# Designing a minibinder against a DUF2442 domain

A phenylalanine in a surface loop marks this site on a bacterial DUF2442 domain-containing protein. Our 68-residue, three-helix minibinder starts out gathered around its ring. All structures here are models, so read every change in binding as a prediction rather than a measurement.

Target: MLKVKNVIANDDYTLFVELSDGRSGIFDVKPYLEKGVFTQLQDLSYFKQVKPFFCGIVWPNEQDLSADTLVHGLKQVKAA

Starting binder: SDPKVEEALEIYERIKEAYQRPGGGTEEAREERKDLRRRAIALVKELVKEGKTEKLPEILEDVKDVLQ

Folding the sequences together gives this model.
């Protein structure tokens, strides 16, 4: 079962995500910001309250993204 | 076995299935996950108060930050 080990919200509406299988990278949330319940994420203070929860991530009012969604959109962090 | 414990285990299996389903980006899929999470949390909170959590280690790890 794929889970999120760590999630950090950045000021540019991206997330650094670390998954239970060792993959990590940057997920761009900007495409979601105009979509229904996700419009609340446009408040940066609110956006930064994201946490891992069950098999994904969640914001306080229960907007969520599954780990499967995250991994399919994840851009892996490249070593310098 | 306690019926609440069995219900919590059953709901947890449904949660795992709901997170893995194709089409998980739809509002309908998000609402299903939300409903299941809320039900699981409510049952686990009751079972914690009753001291009946020994069969629920995975669920407890998932919800530890929202208990109490």
């Amino acid at each position: 079962m794929l889970k999120v080990k760590n999630v950090i919200a950045n000021d540019d509406y991206t997330l650094f995500v670390e998954l239970s299988d060792g993959r990590s990278g940057i997920f761009d949330v900007k495409p979601y910001l105009e979509k229904g319940v996700f419009t609340q994420l446009q408040d940066l203070s609110y956006f930064k309250q994201v946490k891992p929860f069950f098999c994904g991530i969640v914001w306080p009012n229960e907007q969520d993204l599954s780990a499967d969604t995250l991994v399919h959109g994840l851009k892996q962090v490249k070593a310098a | 076995s306690d019926p609440k414990v069995e219900e919590a285990l059953e709901i947890y299996e449904r949660i795992k299935e709901a997170y893995q389903r194709p089409g998980g980006g739809t509002e309908e899929a998000r609402e299903e996950r939300k409903d299941l999470r809320r039900r699981a949390i409510a049952l686990v909170k009751e079972l914690v108060k009753e001291g009946k959590t020994e069969k629920l280690p995975e669920i407890l790890e998932d919800v530890k930050d929202v208990l109490q």

That ring is the target's Phe54. Each step mutates the binder and is compared with the parent sequence, the best design so far.

## Arginine 14 to glutamine, glutamine 20 to asparagine

Problem: What do two shorter side chains on helix 1 do?

Solution: They are predicted to impair binding. Asn20 trades packing on target Met1 for a hydrogen bond to the backbone of target Leu2, while position 14 makes no steady contact either way. Binder Arg38 stops packing on target Glu62, but other contacts form, leaving the cause unclear. The parent sequence stays.

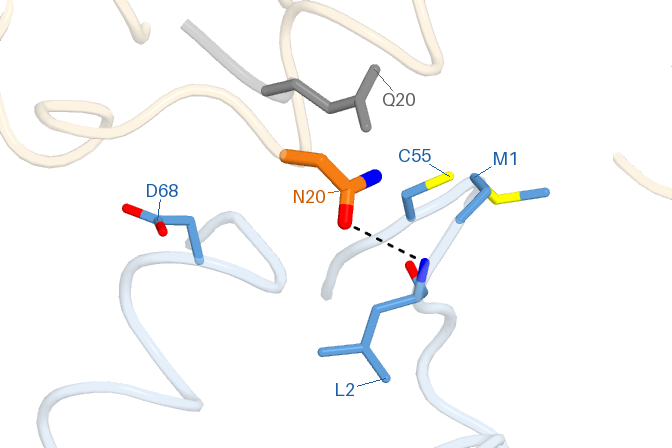
Glutamine 20 to asparagine near target Met1 and Leu2, with the old side chain gray, the new orange and target residues blue. Only one of the repeated predictions is pictured each time, with dashes for its possible hydrogen bonds; a bond that most other predictions lack is treated as absent in the text.

## Arginine 33 to glutamine, arginine 37 to phenylalanine, valine 66 to histidine

Problem: What happens when helix 2 loses two charges and the tail gains a histidine?

Solution: The modelled interaction gets weaker, so we keep the parent sequence. Both arginines formed salt bridges with target Asp64. Phe37 still packs on target Phe53 and Phe54, and His66 adds a bond to target Pro52's backbone, but the binder shifts. The lost bridges probably matter.

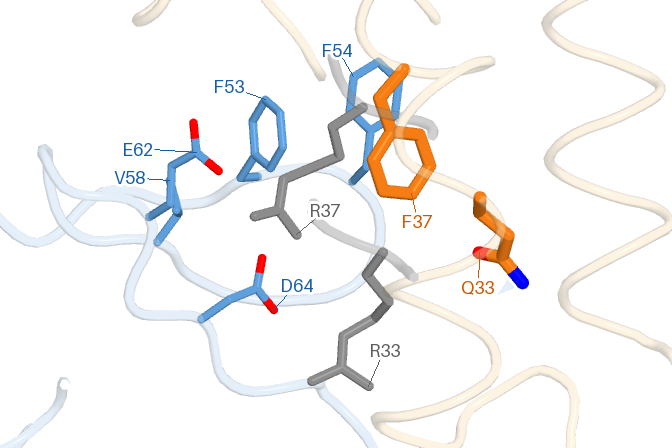
Arginine 37 to phenylalanine and arginine 33 to glutamine near target Phe53, Phe54 and Asp64.

## Arginine 30 to tryptophan, isoleucine 59 to alanine, valine 63 to leucine

Problem: How does resizing side chains on helices 2 and 3 affect binding?

Solution: The variant is predicted to bind far worse and is dropped. It has no reliable placement, so its contacts are unknown. Previously, Arg30 lay against target Phe38 and Val63 against target Phe54, while Ile59 had no steady partner.

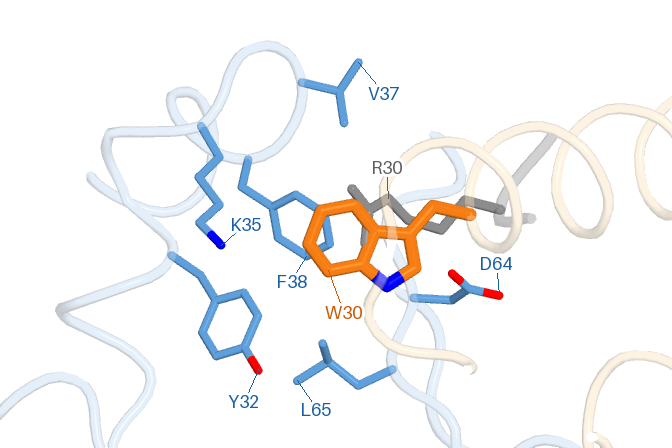
Arginine 30 to tryptophan near target Tyr32 and Phe38.

## Tyrosine 19 to aspartate, glutamine 20 to asparagine, glycine 25 to glutamate

Problem: What follows from these changes to helix 1 and the next loop?

Solution: They are predicted to improve binding, giving a new parent sequence. Tyr19 rested on target Phe54, Cys55 and Ser66. Asp19 bonds to the backbone of target Cys55, and its own backbone pairs with target Ala67 and Asp68, despite a like charge nearby on target Asp64. Asn20 again bonds to target Leu2. Glu25 reaches target Ser66 and Thr69, where glycine made no steady contact. The added hydrogen bonds plausibly explain the gain together.

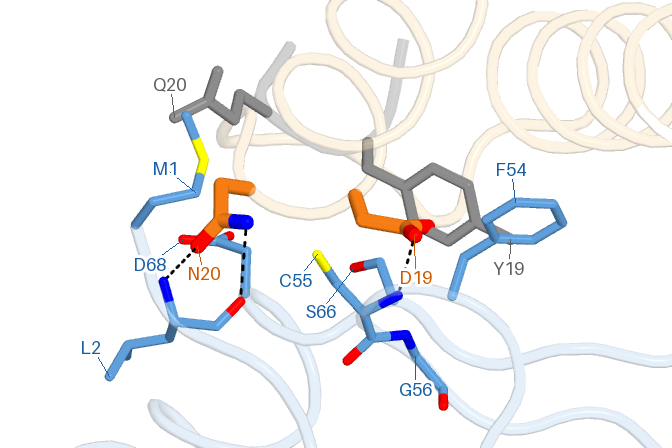
Tyrosine 19 to aspartate and glutamine 20 to asparagine near target Leu2 and Cys55.

## Aspartate 19 to tyrosine, arginine 37 to lysine

Problem: How does the original tyrosine fare beside a different base on helix 2?

Solution: This pair is predicted to be very harmful and is discarded. Tyr19 bonds to target Asp64 but loses the bond to target Cys55's backbone. Lys37 keeps the salt bridge to target Asp64, while binder Ile41 and Val66 leave target Phe53. Either mutation could be responsible.

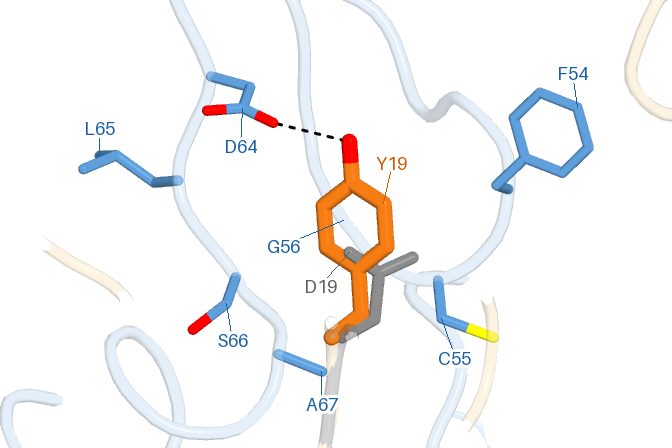
Aspartate 19 to tyrosine near target Cys55 and Asp64.

## Arginine 30 to asparagine, arginine 33 to asparagine, aspartate 62 to glutamine

Problem: What if neutral amides replace three charges on helices 2 and 3?

Solution: Predicted binding is much weaker, and the parent sequence stands. No dependable pose emerges. Amides cannot form the salt bridges that Arg33 made with target Asp64 and Asp62 with target Lys3, which may explain the loss.

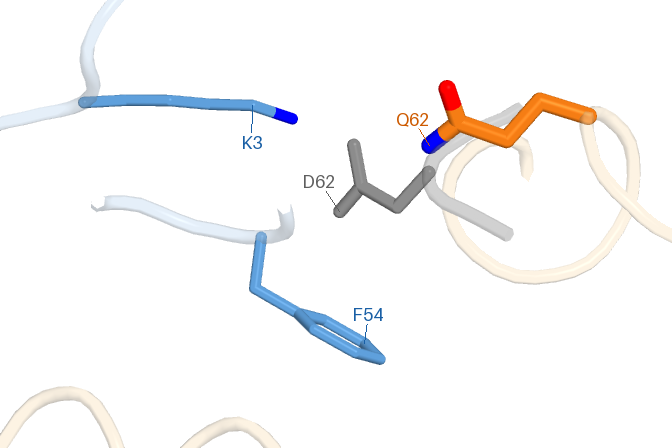
Aspartate 62 to glutamine, overlaid on the parent's pose, near target Lys3 and Phe54.

## Leucine 9 to isoleucine, tyrosine 12 to phenylalanine, aspartate 19 to phenylalanine

Problem: How does a more hydrophobic helix 1 perform?

Solution: It is predicted to bind far more weakly and is set aside. Position 9 still lacks a steady contact, and position 12 still touches target Phe54. Phe19 packs on target Cys55, Gly56 and Ser66 but loses Asp19's hydrogen bonds, the likeliest cost.

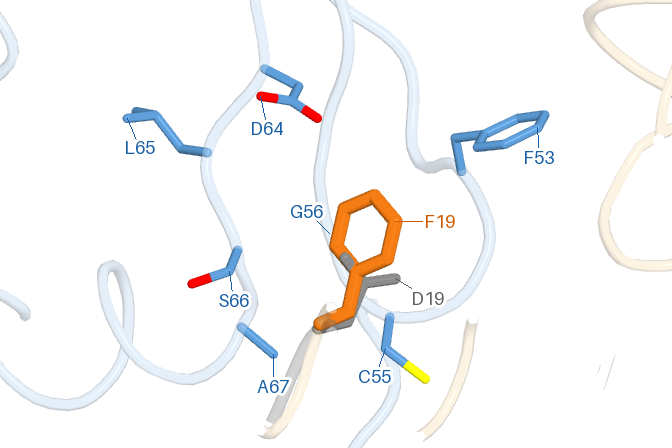
Aspartate 19 to phenylalanine near target Cys55, Gly56 and Ser66.

## Arginine 14 to glutamine, aspartate 62 to glutamate

Problem: What comes of an amide on helix 1 and a longer acid on helix 3?

Solution: The modelled interaction gets stronger, and both mutations enter the parent sequence. Binder Glu62 keeps the salt bridge to target Lys3 and the packing on target Phe54, and now also bonds to that phenylalanine's backbone. Binder Glu25 exchanges target Leu65 and Ser66 for Tyr32. Since Gln14 has no steady contact, glutamate's extra reach is the more plausible cause.

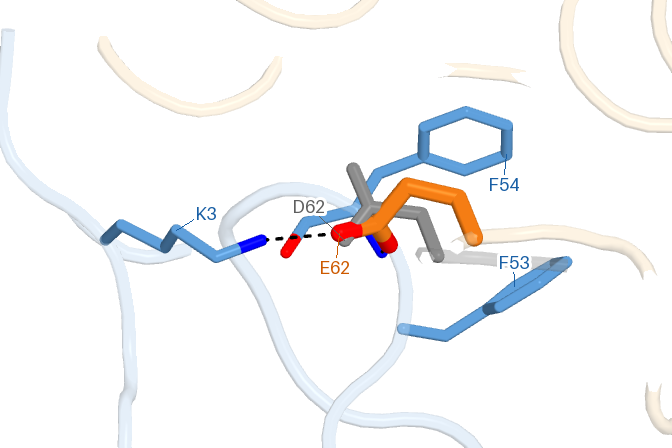
Aspartate 62 to glutamate near target Lys3 and Phe54.

## Glutamate 10 to arginine, isoleucine 11 to leucine, alanine 40 to leucine

Problem: What do two changes on helix 1 and a larger residue on helix 2 bring?

Solution: The design is predicted to bind more tightly and becomes the parent sequence. Ala40 only grazed target Phe54, whereas Leu40 packs against it, probably covering more of the hydrophobic ring. Positions 10 and 11 remain without steady contacts, though indirect effects are possible.

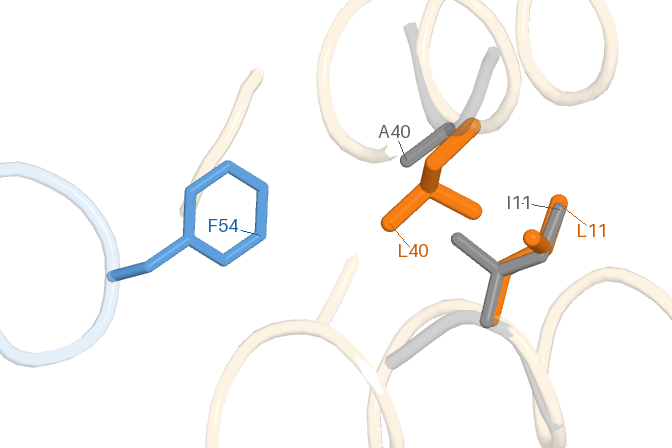
Alanine 40 to leucine and isoleucine 11 to leucine, with target Phe54.

## Glutamate 17 to lysine, arginine 21 to glutamate, glutamate 62 to leucine

Problem: What if two charges around the end of helix 1 reverse and one on helix 3 disappears?

Solution: This is predicted to impair binding severely, leaving the parent sequence unchanged. The pose is uncertain. Glu17 and Arg21 only brushed target Met1 and Asp68, respectively, so suspicion falls on Leu62, which cannot pair with target Lys3.

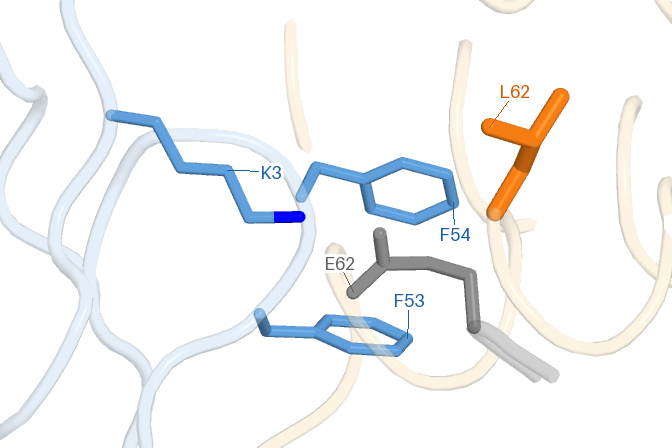
Glutamate 62 to leucine, overlaid on the parent's pose, near target Lys3 and Phe54.

## Arginine 30 to proline, leucine 40 to phenylalanine

Problem: How does helix 2 respond to two ring-shaped residues?

Solution: The variant is predicted to bind much worse, and we drop it. It finds no convincing pose. Proline may distort the helix where Arg30 met target Phe38, and Phe40 may crowd target Phe54, where leucine fitted.

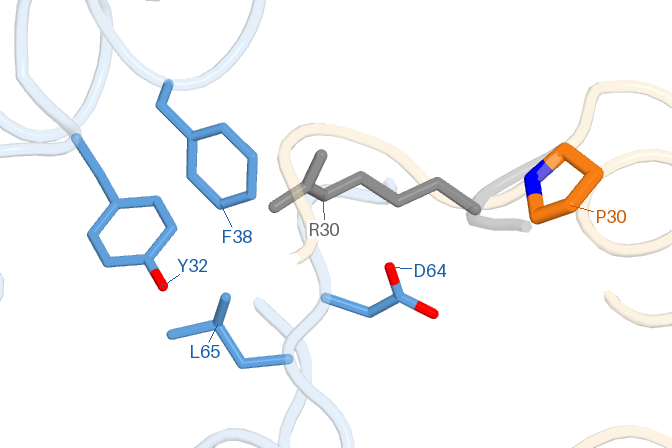
Arginine 30 to proline near target Tyr32 and Phe38.

## Proline 22 to tyrosine, glutamate 25 to tryptophan, arginine 38 to glutamate

Problem: What about an aromatic loop and a reversed charge on helix 2?

Solution: The modelled interaction gets far weaker, so none is kept. Tyr22 makes no steady contact. Trp25 packs on target Tyr32, Phe38 and Leu65 but gives up the hydrogen bond to Tyr32. Glu38 turns a salt bridge with target Glu62 into likely repulsion, although binder Lys34 picks up that pairing.

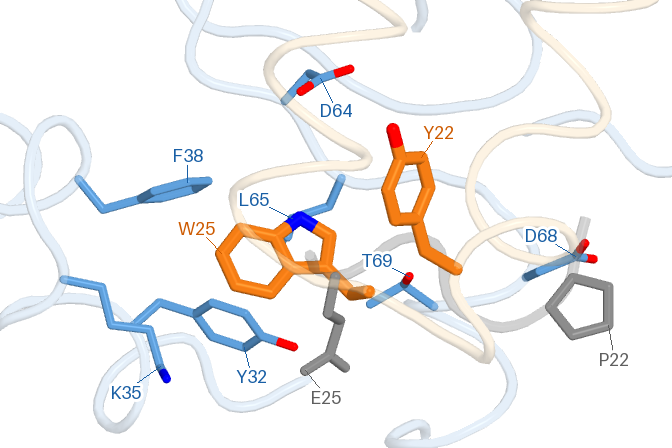
Glutamate 25 to tryptophan and proline 22 to tyrosine near target Tyr32, Phe38 and Asp68.

## Aspartate 19 to tyrosine, glutamate 25 to aspartate, valine 63 to leucine

Problem: How do two larger side chains combine with a shorter loop acid?

Solution: Together they are predicted to be very harmful, and the parent sequence remains. Tyr19 and Leu63 both add packing, but Asp19's bonds to the backbone of target Cys55 and Gly56 vanish. Asp25 leaves target Tyr32 for Ser66 and sits near the like-charged target Asp64. These polar changes may outweigh the packing.

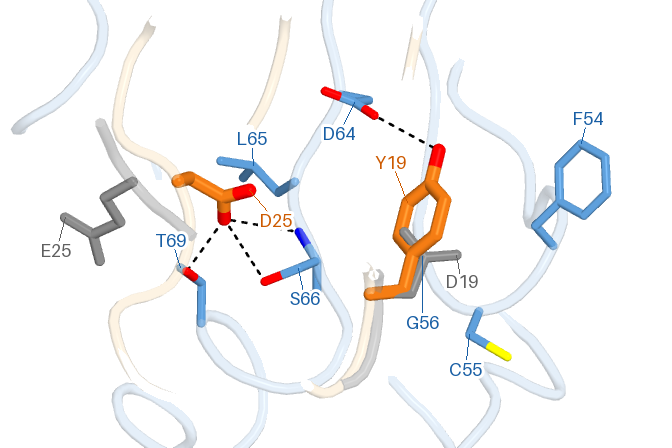
Aspartate 19 to tyrosine and glutamate 25 to aspartate near target Cys55, Asp64 and Ser66.

## Isoleucine 15 to valine, aspartate 19 to tyrosine, glutamate 62 to lysine

Problem: What happens when helix 1 is reshaped and helix 3 gains a lysine?

Solution: The design is predicted to bind much more weakly and is rejected. Val15 still touches target Phe54, but Tyr19 again forfeits the bonds to target Cys55 and Gly56. Lys62 probably repels its former partner, target Lys3, which now pairs with binder Glu58.

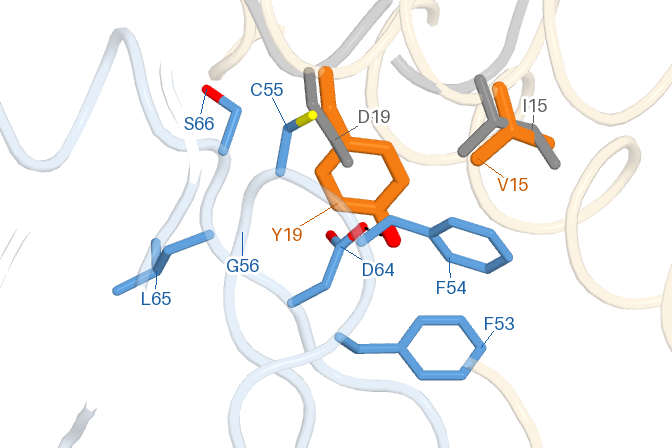
Aspartate 19 to tyrosine and isoleucine 15 to valine near target Phe54, Cys55 and Gly56.

## Proline 22 to valine, arginine 38 to methionine, glutamate 62 to lysine

Problem: How does the same lysine fare with changes in the loop and helix 2?

Solution: Binding is predicted to be far worse, so the parent sequence holds. Val22, like proline, hardly meets target Asp68. Met38 loses the salt bridge to target Glu62, and Lys62 faces target Lys3 with a like charge. Both broken pairs probably contribute.

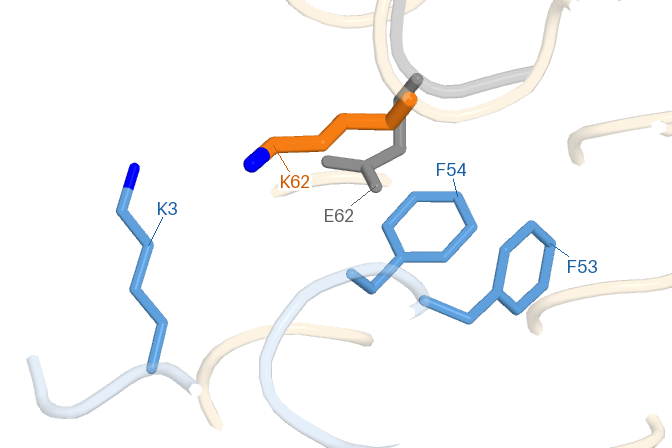
Glutamate 62 to lysine near target Lys3 and Phe54.

## Arginine 21 to lysine, proline 22 to lysine, glutamate 62 to methionine

Problem: What do two loop lysines and a methionine on helix 3 do?

Solution: They are predicted to impair binding greatly and are not retained. No trustworthy pose results. The old loop residues only skimmed target Asp68. Methionine has roughly glutamate's reach but no charge for target Lys3, a plausible weakness.

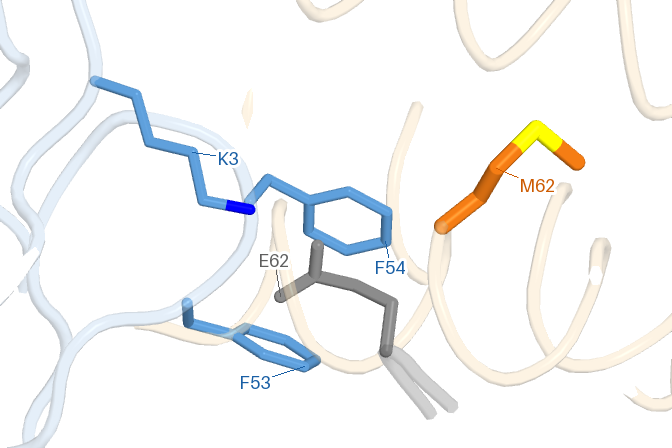
Glutamate 62 to methionine, overlaid on the parent's pose, near target Lys3 and Phe54.

## Glutamate 25 to aspartate, arginine 30 to methionine, leucine 40 to arginine

Problem: What if the loop acid shortens and helix 2's arginine moves along the helix?

Solution: The modelled interaction gets much weaker, and we keep the parent sequence. Without a reliable pose, we can only infer causes. Asp25 may fall short of target Tyr32, Met30 may not replace arginine against target Phe38, and Arg40 may bury a charge beside target Phe54.

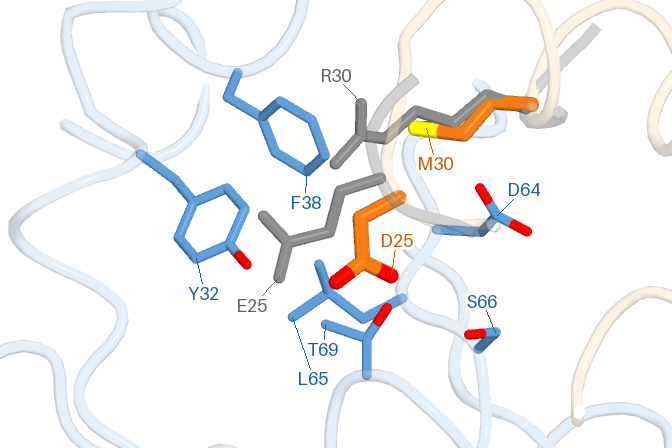
Glutamate 25 to aspartate and arginine 30 to methionine, overlaid on the parent's pose, near target Tyr32 and Phe38.

## What this target wants

The best design carries Arg10, Leu11, Gln14, Asp19, Asn20, Glu25, Leu40 and Glu62. It is predicted to bind far better than the starting binder, with a confidently modelled interface.

Final binder: SDPKVEEALRLYEQIKEADNRPGGETEEAREERKDLRRRLIALVKELVKEGKTEKLPEILEEVKDVLQ

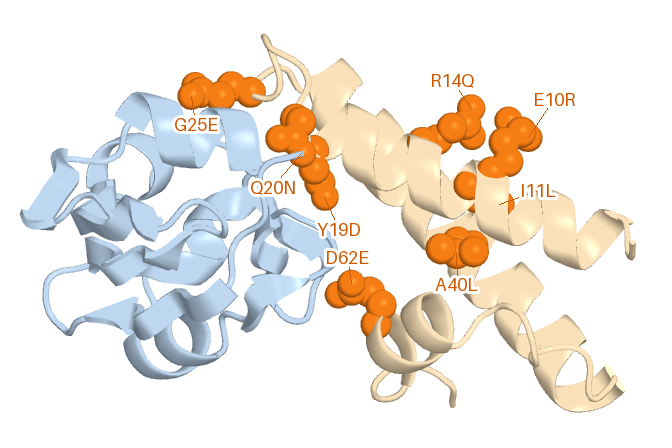
The final complex, with the target pale blue, the binder pale orange and side chains that differ from the start as orange spheres.

Mutations always came in groups, so each position's role is inferred. The predictions favor enclosing target Phe54 with hydrophobic side chains: binder Tyr12, Ile15, Leu40 and Val63. Around this core, they favor a small acid at binder position 19 for the backbone of target Cys55 and Gly56, and glutamates at 25 for target Tyr32 and at 62 for target Lys3. Binder Arg33 and Arg37 pair with target Asp64, Arg38 pairs with target Glu62, and Arg30 rests on target Phe38.

The predictions argue against aromatic rings at binder position 19, neutral or positive residues at 62, phenylalanine or arginine at 40, and replacing the interface arginines of helix 2.